# Redesigning a minibinder against the acetyltransferase GCN5, one trial at a time

The target is the N-acetyltransferase GCN5 from *Streptococcus pseudoporcinus*, an enzyme family that transfers acetyl groups from acetyl-CoA.

Target sequence: MGHVTVFAEDADKTEGSFACMVVIRELDSSEVDRVAEIWLKMNKITHDYIDSSFWDKNLAEVRSQFLESEIYVAVDKQNICGFIGLTGEFVAGLFVETHYQSKGIGKQLLNTAKHYHTHLDLHVYSANQKAIKFYLSQGFEIDSVGVDASTNQKEYLLSW

The binder is a minibinder of 63 residues.

Starting design: MNPYEEFYRYVEEEGLSPKEAYKKVLEELESEEDKKKLKRFYFMFLLQGGIMSPEFLDKILNR

The target site combines a greasy groove, lined by W39, F66, L86, F90 and A92, with acidic residues E61, D121, D143 and E155. The binder's helix 3 lies along the groove, while its C-terminal loop and helix 4 cover strands carrying D121, D143 and E155. Every structure here is a model, and every effect on binding is a computed prediction from such models, not a measurement. Each trial is compared with the reference, the best design so far.

## Trial 1: F to K at position 43, M to L at position 44

Both residues sit on helix 3. In the reference, F43 fills a pocket formed by the target's Q65, F66, S69, L86, T87 and A92, and M44 rests on T87 and F90. The pair of substitutions is expected to reduce affinity sharply, so the reference stays. The model finds no reliable pose. A likely reason is that K43 brings a charge to a largely greasy pocket.

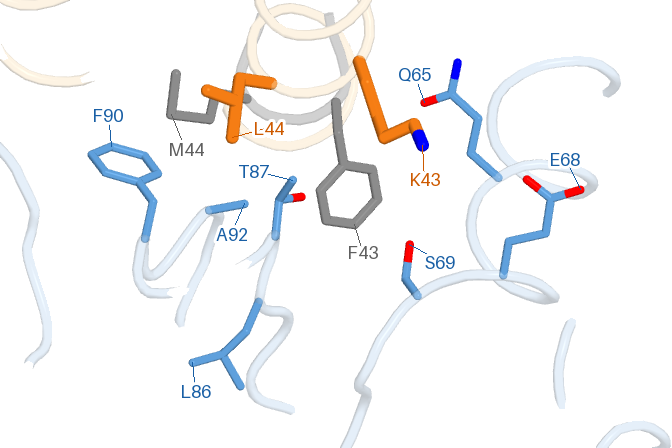
F to K at position 43 and M to L at position 44, with old side chains in gray, new ones in orange and the target's residues, including Q65, L86, T87 and A92, in blue. These views use one predicted model apiece and draw its polar contacts as dashes; the description keeps to bonds found in a majority of the models.

## Trial 2: E to D at 12, K to E at 19, F to W at 56, R to Y at 63

E12 has no steady target contact. K19 pairs with the target's E61, F56 packs against H123, S144, E155, Y156 and L157, and R63 forms salt bridges with D121 and D143. Predicted affinity falls steeply with this set, and the reference is kept. No dependable pose emerges. E19 would place a negative charge where K19 met E61, a plausible contributor among four changes.

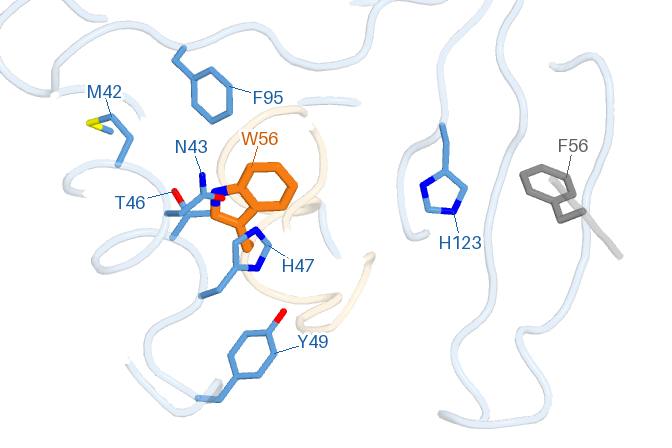
F to W at position 56, laid onto the earlier design's pose, near the target's N43, F95 and H123.

## Trial 3: K to R at position 19, M to L at position 44

K19, on helix 2, again starts with its salt bridge to the target's E61, and M44 with its packing on T87 and F90. Together the substitutions are expected to reduce affinity, and the reference is unchanged. R19 still lies against E61 but without the salt bridge, which may matter. L44 actually adds A92 to its contacts, so the packing at 44 does not explain the loss.

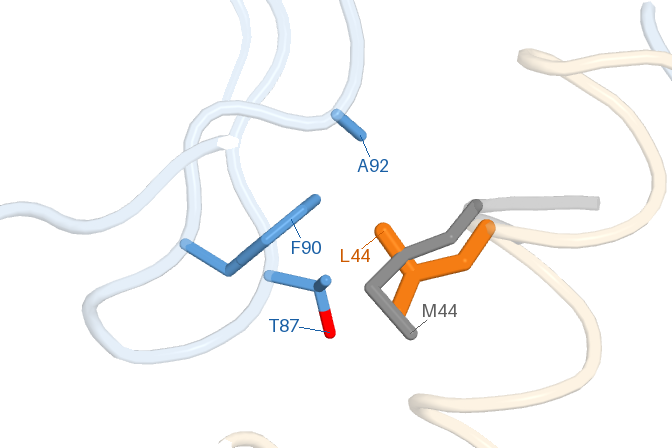
M to L at position 44, beside the target's T87, F90 and A92.

## Trial 4: E to Y at position 12, F to M at position 43

E12, on helix 1, touches nothing steadily; F43 occupies its pocket as before. This pair, too, is expected to reduce affinity, and it is not carried forward. Y12 gains packing on the target's M1, but M43 keeps only F66 and T87. Losing the aromatic ring probably leaves the pocket less well filled.

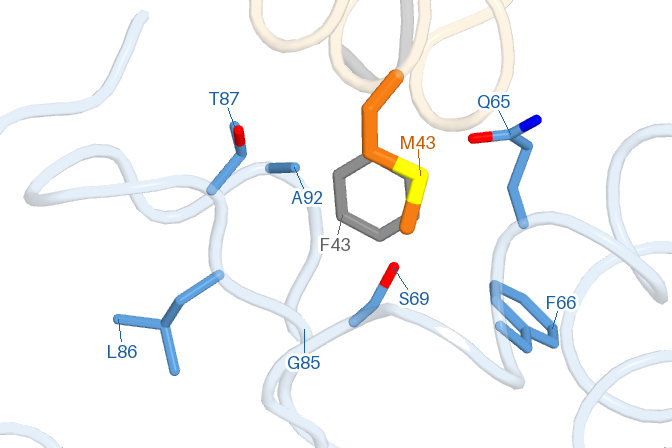
F to M at position 43, in the pocket lined by the target's Q65, F66, S69, L86, T87 and A92.

## Trial 5: L to Y at position 46, I to L at position 60

L46, on helix 3, packs on the target's N58, E61 and V62. I60, on helix 4, packs on F90 and L157. A large drop in affinity is expected, and the reference holds. There is no trustworthy pose to compare; the bulkier Y46 may fit poorly, but the two substitutions cannot be separated.

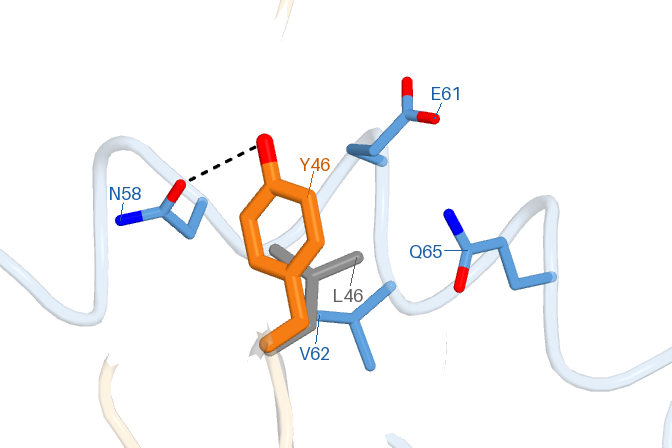
L to Y at position 46, facing the target's N58, E61, V62 and Q65.

## Trial 6: R to Y at 40, F to I at 43, I to P at 51, M to G at 52

The R40 side chain hydrogen-bonds to the backbone of the target's T87, and F43 fills its pocket. In the loop after helix 3, the backbone of I51 hydrogen-bonds to Y125 and M52 packs on H123. The combination is expected to reduce affinity, leaving the reference in place. The model commits to no pose, so the contacts cannot say which of the four is responsible.

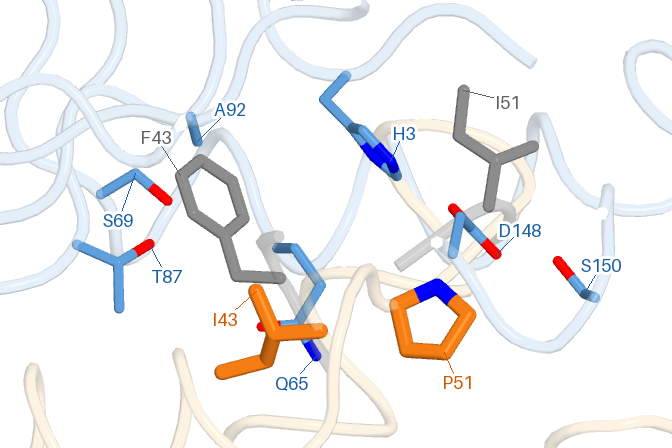
F to I at position 43 and I to P at position 51, with the target's Q65, T87, A92 and D148 among the residues shown.

## Trial 7: R to Y at 40, L to M at 47, E to R at 55, F to Y at 56

R40 holds T87 as before. L47 packs on the target's W39, F66 and A92, with backbone hydrogen bonds to W39 and N43. E55 has no steady contact, and F56 covers H123 and its neighbors. This set is expected to enhance affinity and becomes the new reference.

The pose shifts. Y40 packs on T87 and G88, M47 adds F83 and F95, and Y56 now meets F90, L122, H123 and L157. R55 gains a salt bridge with E155 and a hydrogen bond to S144. That pairing of opposite charges is a likely contributor, although K19 loses its own salt bridge with E61.

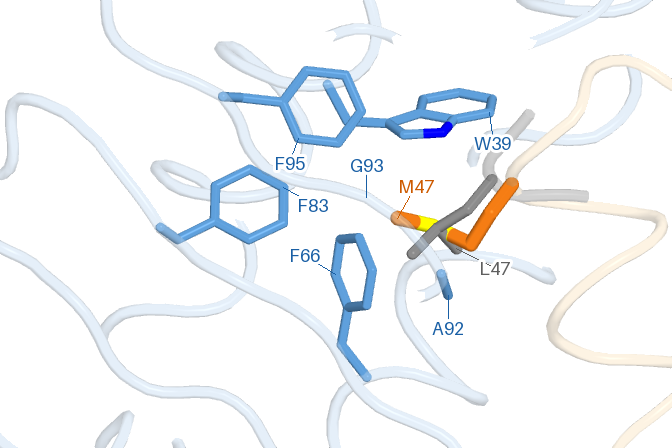
L to M at position 47, among the target's W39, F66, F83, A92 and F95.

## Trial 8: M to I at position 44, K to F at position 59

In the new reference, M44 packs on the target's A92, while K59, on helix 4, packs on F90 and D121 and forms salt bridges with D121 and D143. Predicted affinity goes down, and the reference remains. I44 reaches T87 and F90 but leaves A92; F59 touches only L157. Giving up two salt bridges for so little packing is a likely cost.

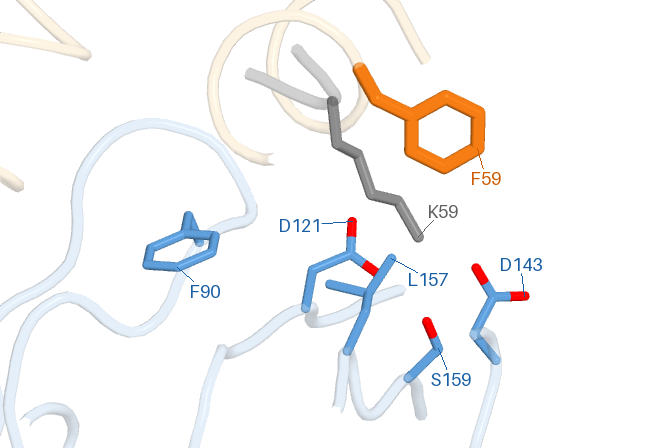
K to F at position 59, near the target's F90, D121, D143 and L157.

## Trial 9: M to V at position 52, D to N at position 58

Neither M52, in the loop, nor D58, on helix 4, has a steady target contact in the reference. The pair is expected to enhance affinity and is carried forward. V52 and N58 still touch nothing steadily, so direct contact does not explain the gain. Elsewhere, R55 adds packing on the target's E155 and L157 and R63 a hydrogen bond to H119, while K59 loses its salt bridge with D121.

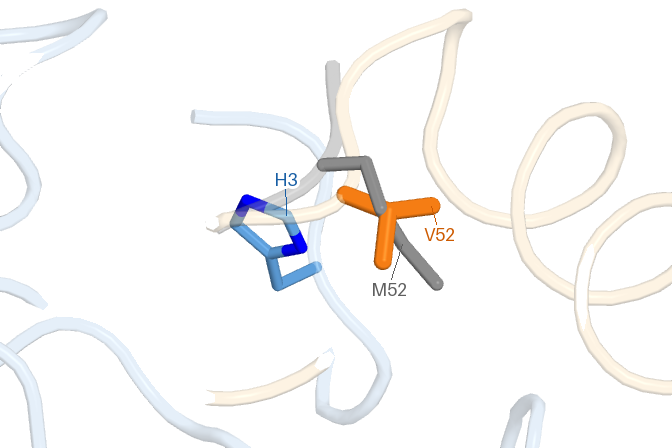
M to V at position 52, with the target's H3.

## Trial 10: P to M at 18, F to W at 43, S to T at 53, K to S at 59

P18 lightly meets the target's N58, F43 sits in its pocket, S53 hydrogen-bonds to E155 and packs on D148, and K59 keeps a salt bridge with D143. With all four replaced, affinity is expected to be greatly reduced; the reference stands. The model gives no settled pose. W43 may be too large for the pocket, though its partners could be to blame.

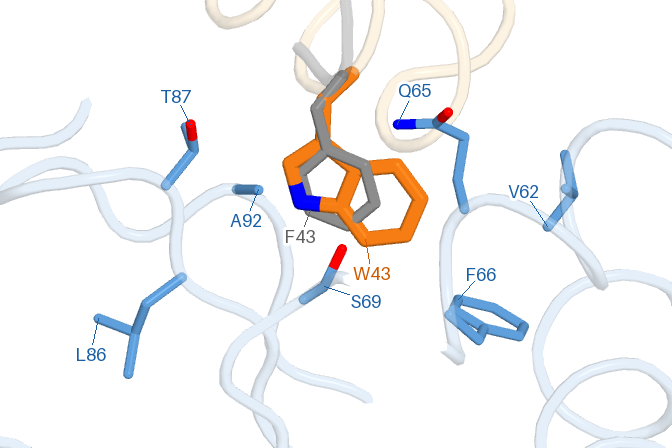
F to W at position 43, against the target's Q65, F66, L86, T87 and A92.

## Trial 11: P to Q at position 54, R to E at position 55

P54 only grazes the target's D148 at the start of helix 4, whereas R55 packs on E155 and L157 and forms a salt bridge with E155. Reversing the charge at 55 alongside the change at 54 is expected to cost much affinity, and the reference is retained. E55 keeps only faint contacts, and S53 loses its hydrogen bond to E155. Repulsion between E55 and E155 is the likely reason.

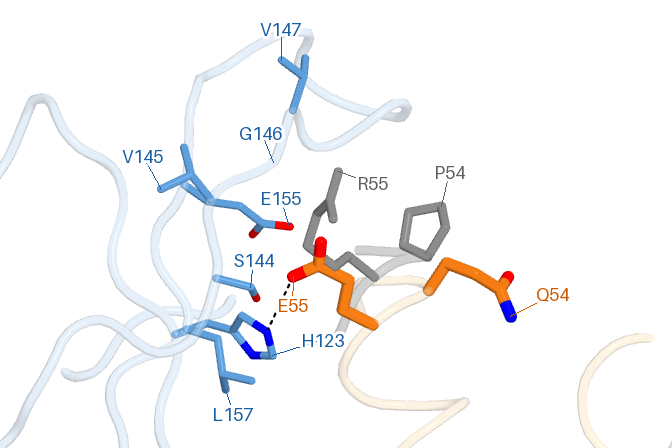
R to E at position 55 and P to Q at position 54, near the target's H123, S144, G146 and E155.

## Trial 12: Y to Q at 40, I to V at 51, S to D at 53, I to Q at 60

Y40 packs on the target's T87 and G88, I51 on M1 and T151, and I60 on F90; S53 hydrogen-bonds to E155. Much weaker binding is predicted, so nothing changes in the reference. Q40 loses G88, V51 moves to S150, and Q60 still meets F90. D53 loses the bond to E155, and R55 its salt bridge there. A second acid beside E155 probably hurts, but the four edits remain entangled.

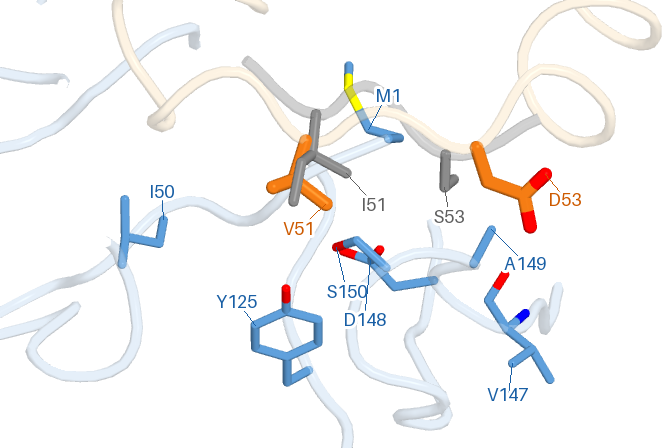
I to V at position 51 and S to D at position 53, around the target's M1, Y125, D148 and S150.

## Trial 13: M to Q at position 44, G to M at position 49

M44 packs on the target's A92, and G49, just after helix 3, lightly meets F54 and W55. The two substitutions together are expected to reduce affinity strongly, and the reference persists. Again no pose can be relied on. Q44 would set a polar group against a greasy surface, a possible cause that the added bulk of M49 obscures.

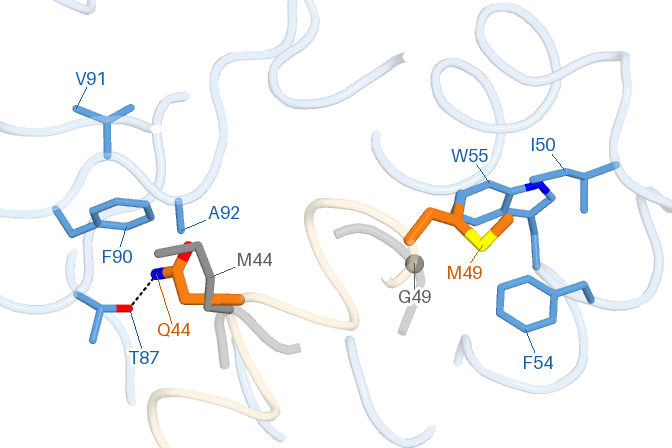
G to M at position 49 and M to Q at position 44, by the target's F54, W55, T87, F90 and A92.

## Trial 14: F to A at 43, Q to R at 48, I to N at 51, R to Y at 63

F43 fills its pocket. The Q48 side chain hydrogen-bonds to the target's H3 and the backbone of A92, I51 packs on M1 and T151, and R63 has a salt bridge with D121 and a hydrogen bond to H119. A large loss of affinity is expected, and the reference is kept. The pose is unresolved. A43 would leave much of the pocket empty, one plausible factor of several.

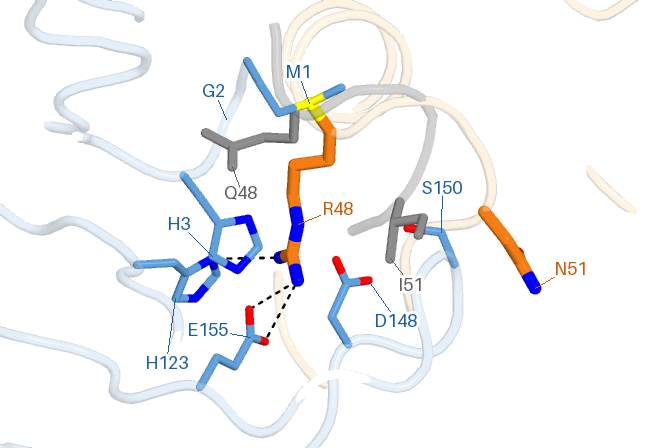
Q to R at position 48 and I to N at position 51, near the target's M1, H3, D148 and E155.

## Trial 15: M to I at position 44, K to F at position 59

This is the pair from trial 8, now placed on a reference that carries V52 and N58. M44 packs on the target's A92; K59 packs on F90 and D121 and has a salt bridge with D143 alone. This time the pair is expected to enhance affinity and becomes the new reference. I44 covers T87, F90 and A92, and F59 packs on F90, D121, D143 and L157. Broader nonpolar packing than in trial 8 probably repays the lost charge pair.

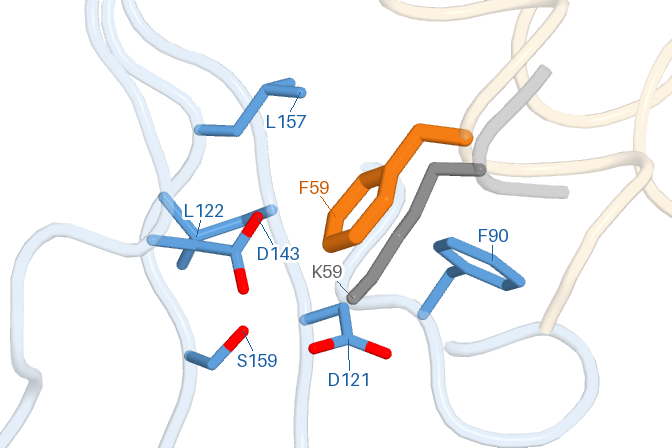
K to F at position 59, among the target's F90, D121, D143 and L157.

## Trial 16: Q to N at position 48, I to E at position 51

In this reference, Q48 lightly meets the target's H3 and A92, and I51 lightly meets Y125. Affinity is expected to stay about the same, and the pair is not adopted. N48 makes faint contact with W55 and A92, and E51 has no steady partner. With so little contact to lose, a small effect is unsurprising.

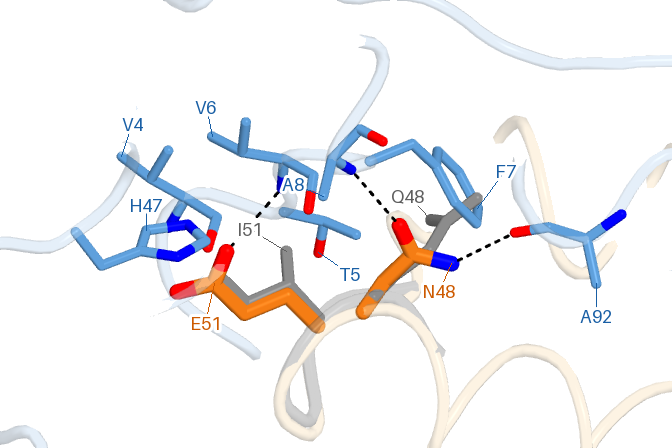
Q to N at position 48 and I to E at position 51, with the target's V4, H47 and A92 among the residues shown.

## Trial 17: Y to S at position 40, F to L at position 43

Y40 packs on the target's T87, G88 and F90, and F43 on Q65, F66, S69, G85, L86, T87 and A92. The double substitution is expected to reduce affinity, and the reference stays. S40 gains a hydrogen bond to T87 but loses G88 and F90; L43 keeps only F66, T87 and A92. The likely reason is the loss of aromatic packing, though the share of each position is unknown.

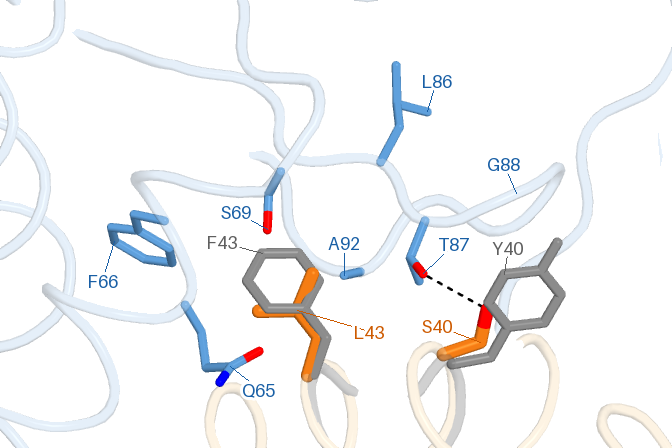
F to L at position 43 and Y to S at position 40, beside the target's Q65, F66, L86, T87 and G88.

## The best design

The best design is the reference set in trial 15, with Y40, I44, M47, V52, R55, Y56, N58 and F59 in place of the starting residues. Its predicted affinity is far better than the starting design's; whether it really binds is unknown.

Best design: MNPYEEFYRYVEEEGLSPKEAYKKVLEELESEEDKKKLKYFYFIFLMQGGIVSPRYLNFILNR

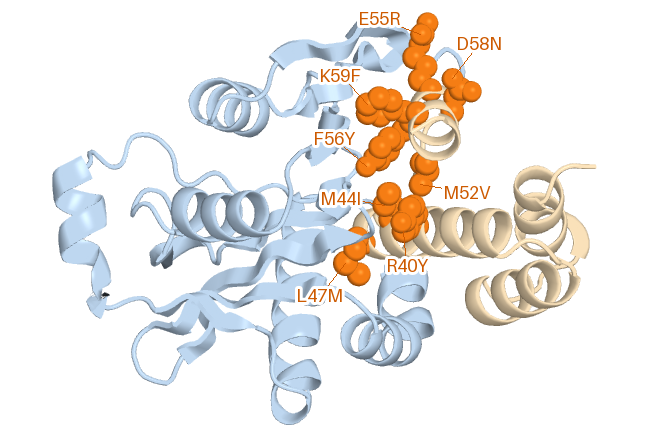
The whole final complex, with the target in pale blue, the binder in pale orange and the side chains that differ from the start as orange spheres.

## What this target wants from a binder

The predictions favor a greasy helix 3 with an aromatic anchor. F43 is the clearest case: K, M, I, W, A and L all appear in sets predicted to be worse, though always with other substitutions. Nearby, the favored design has Y40 on T87, G88 and F90, I44 on T87, F90 and A92, and M47 on W39, V62, F66 and A92. Polar Q44 and smaller S40 or Q40 occur only in losing sets.

On the acidic side, the predictions favor positive charge where it can pair: R55 with the target's E155, and R63 with D121. Acids at binder positions 19, 53 and 55 all accompany large predicted losses, and are best avoided near E61 and E155. Position 59 is subtler, since F gains only where it packs broadly, and the same pair of edits fails on an earlier reference. Retesting a substitution after its surroundings change can therefore be worthwhile.

Finally, contacts are a guide rather than a full account. V52 and N58 came in together with a predicted gain while touching nothing steadily, and L44 arrived with more packing in a set predicted to be worse.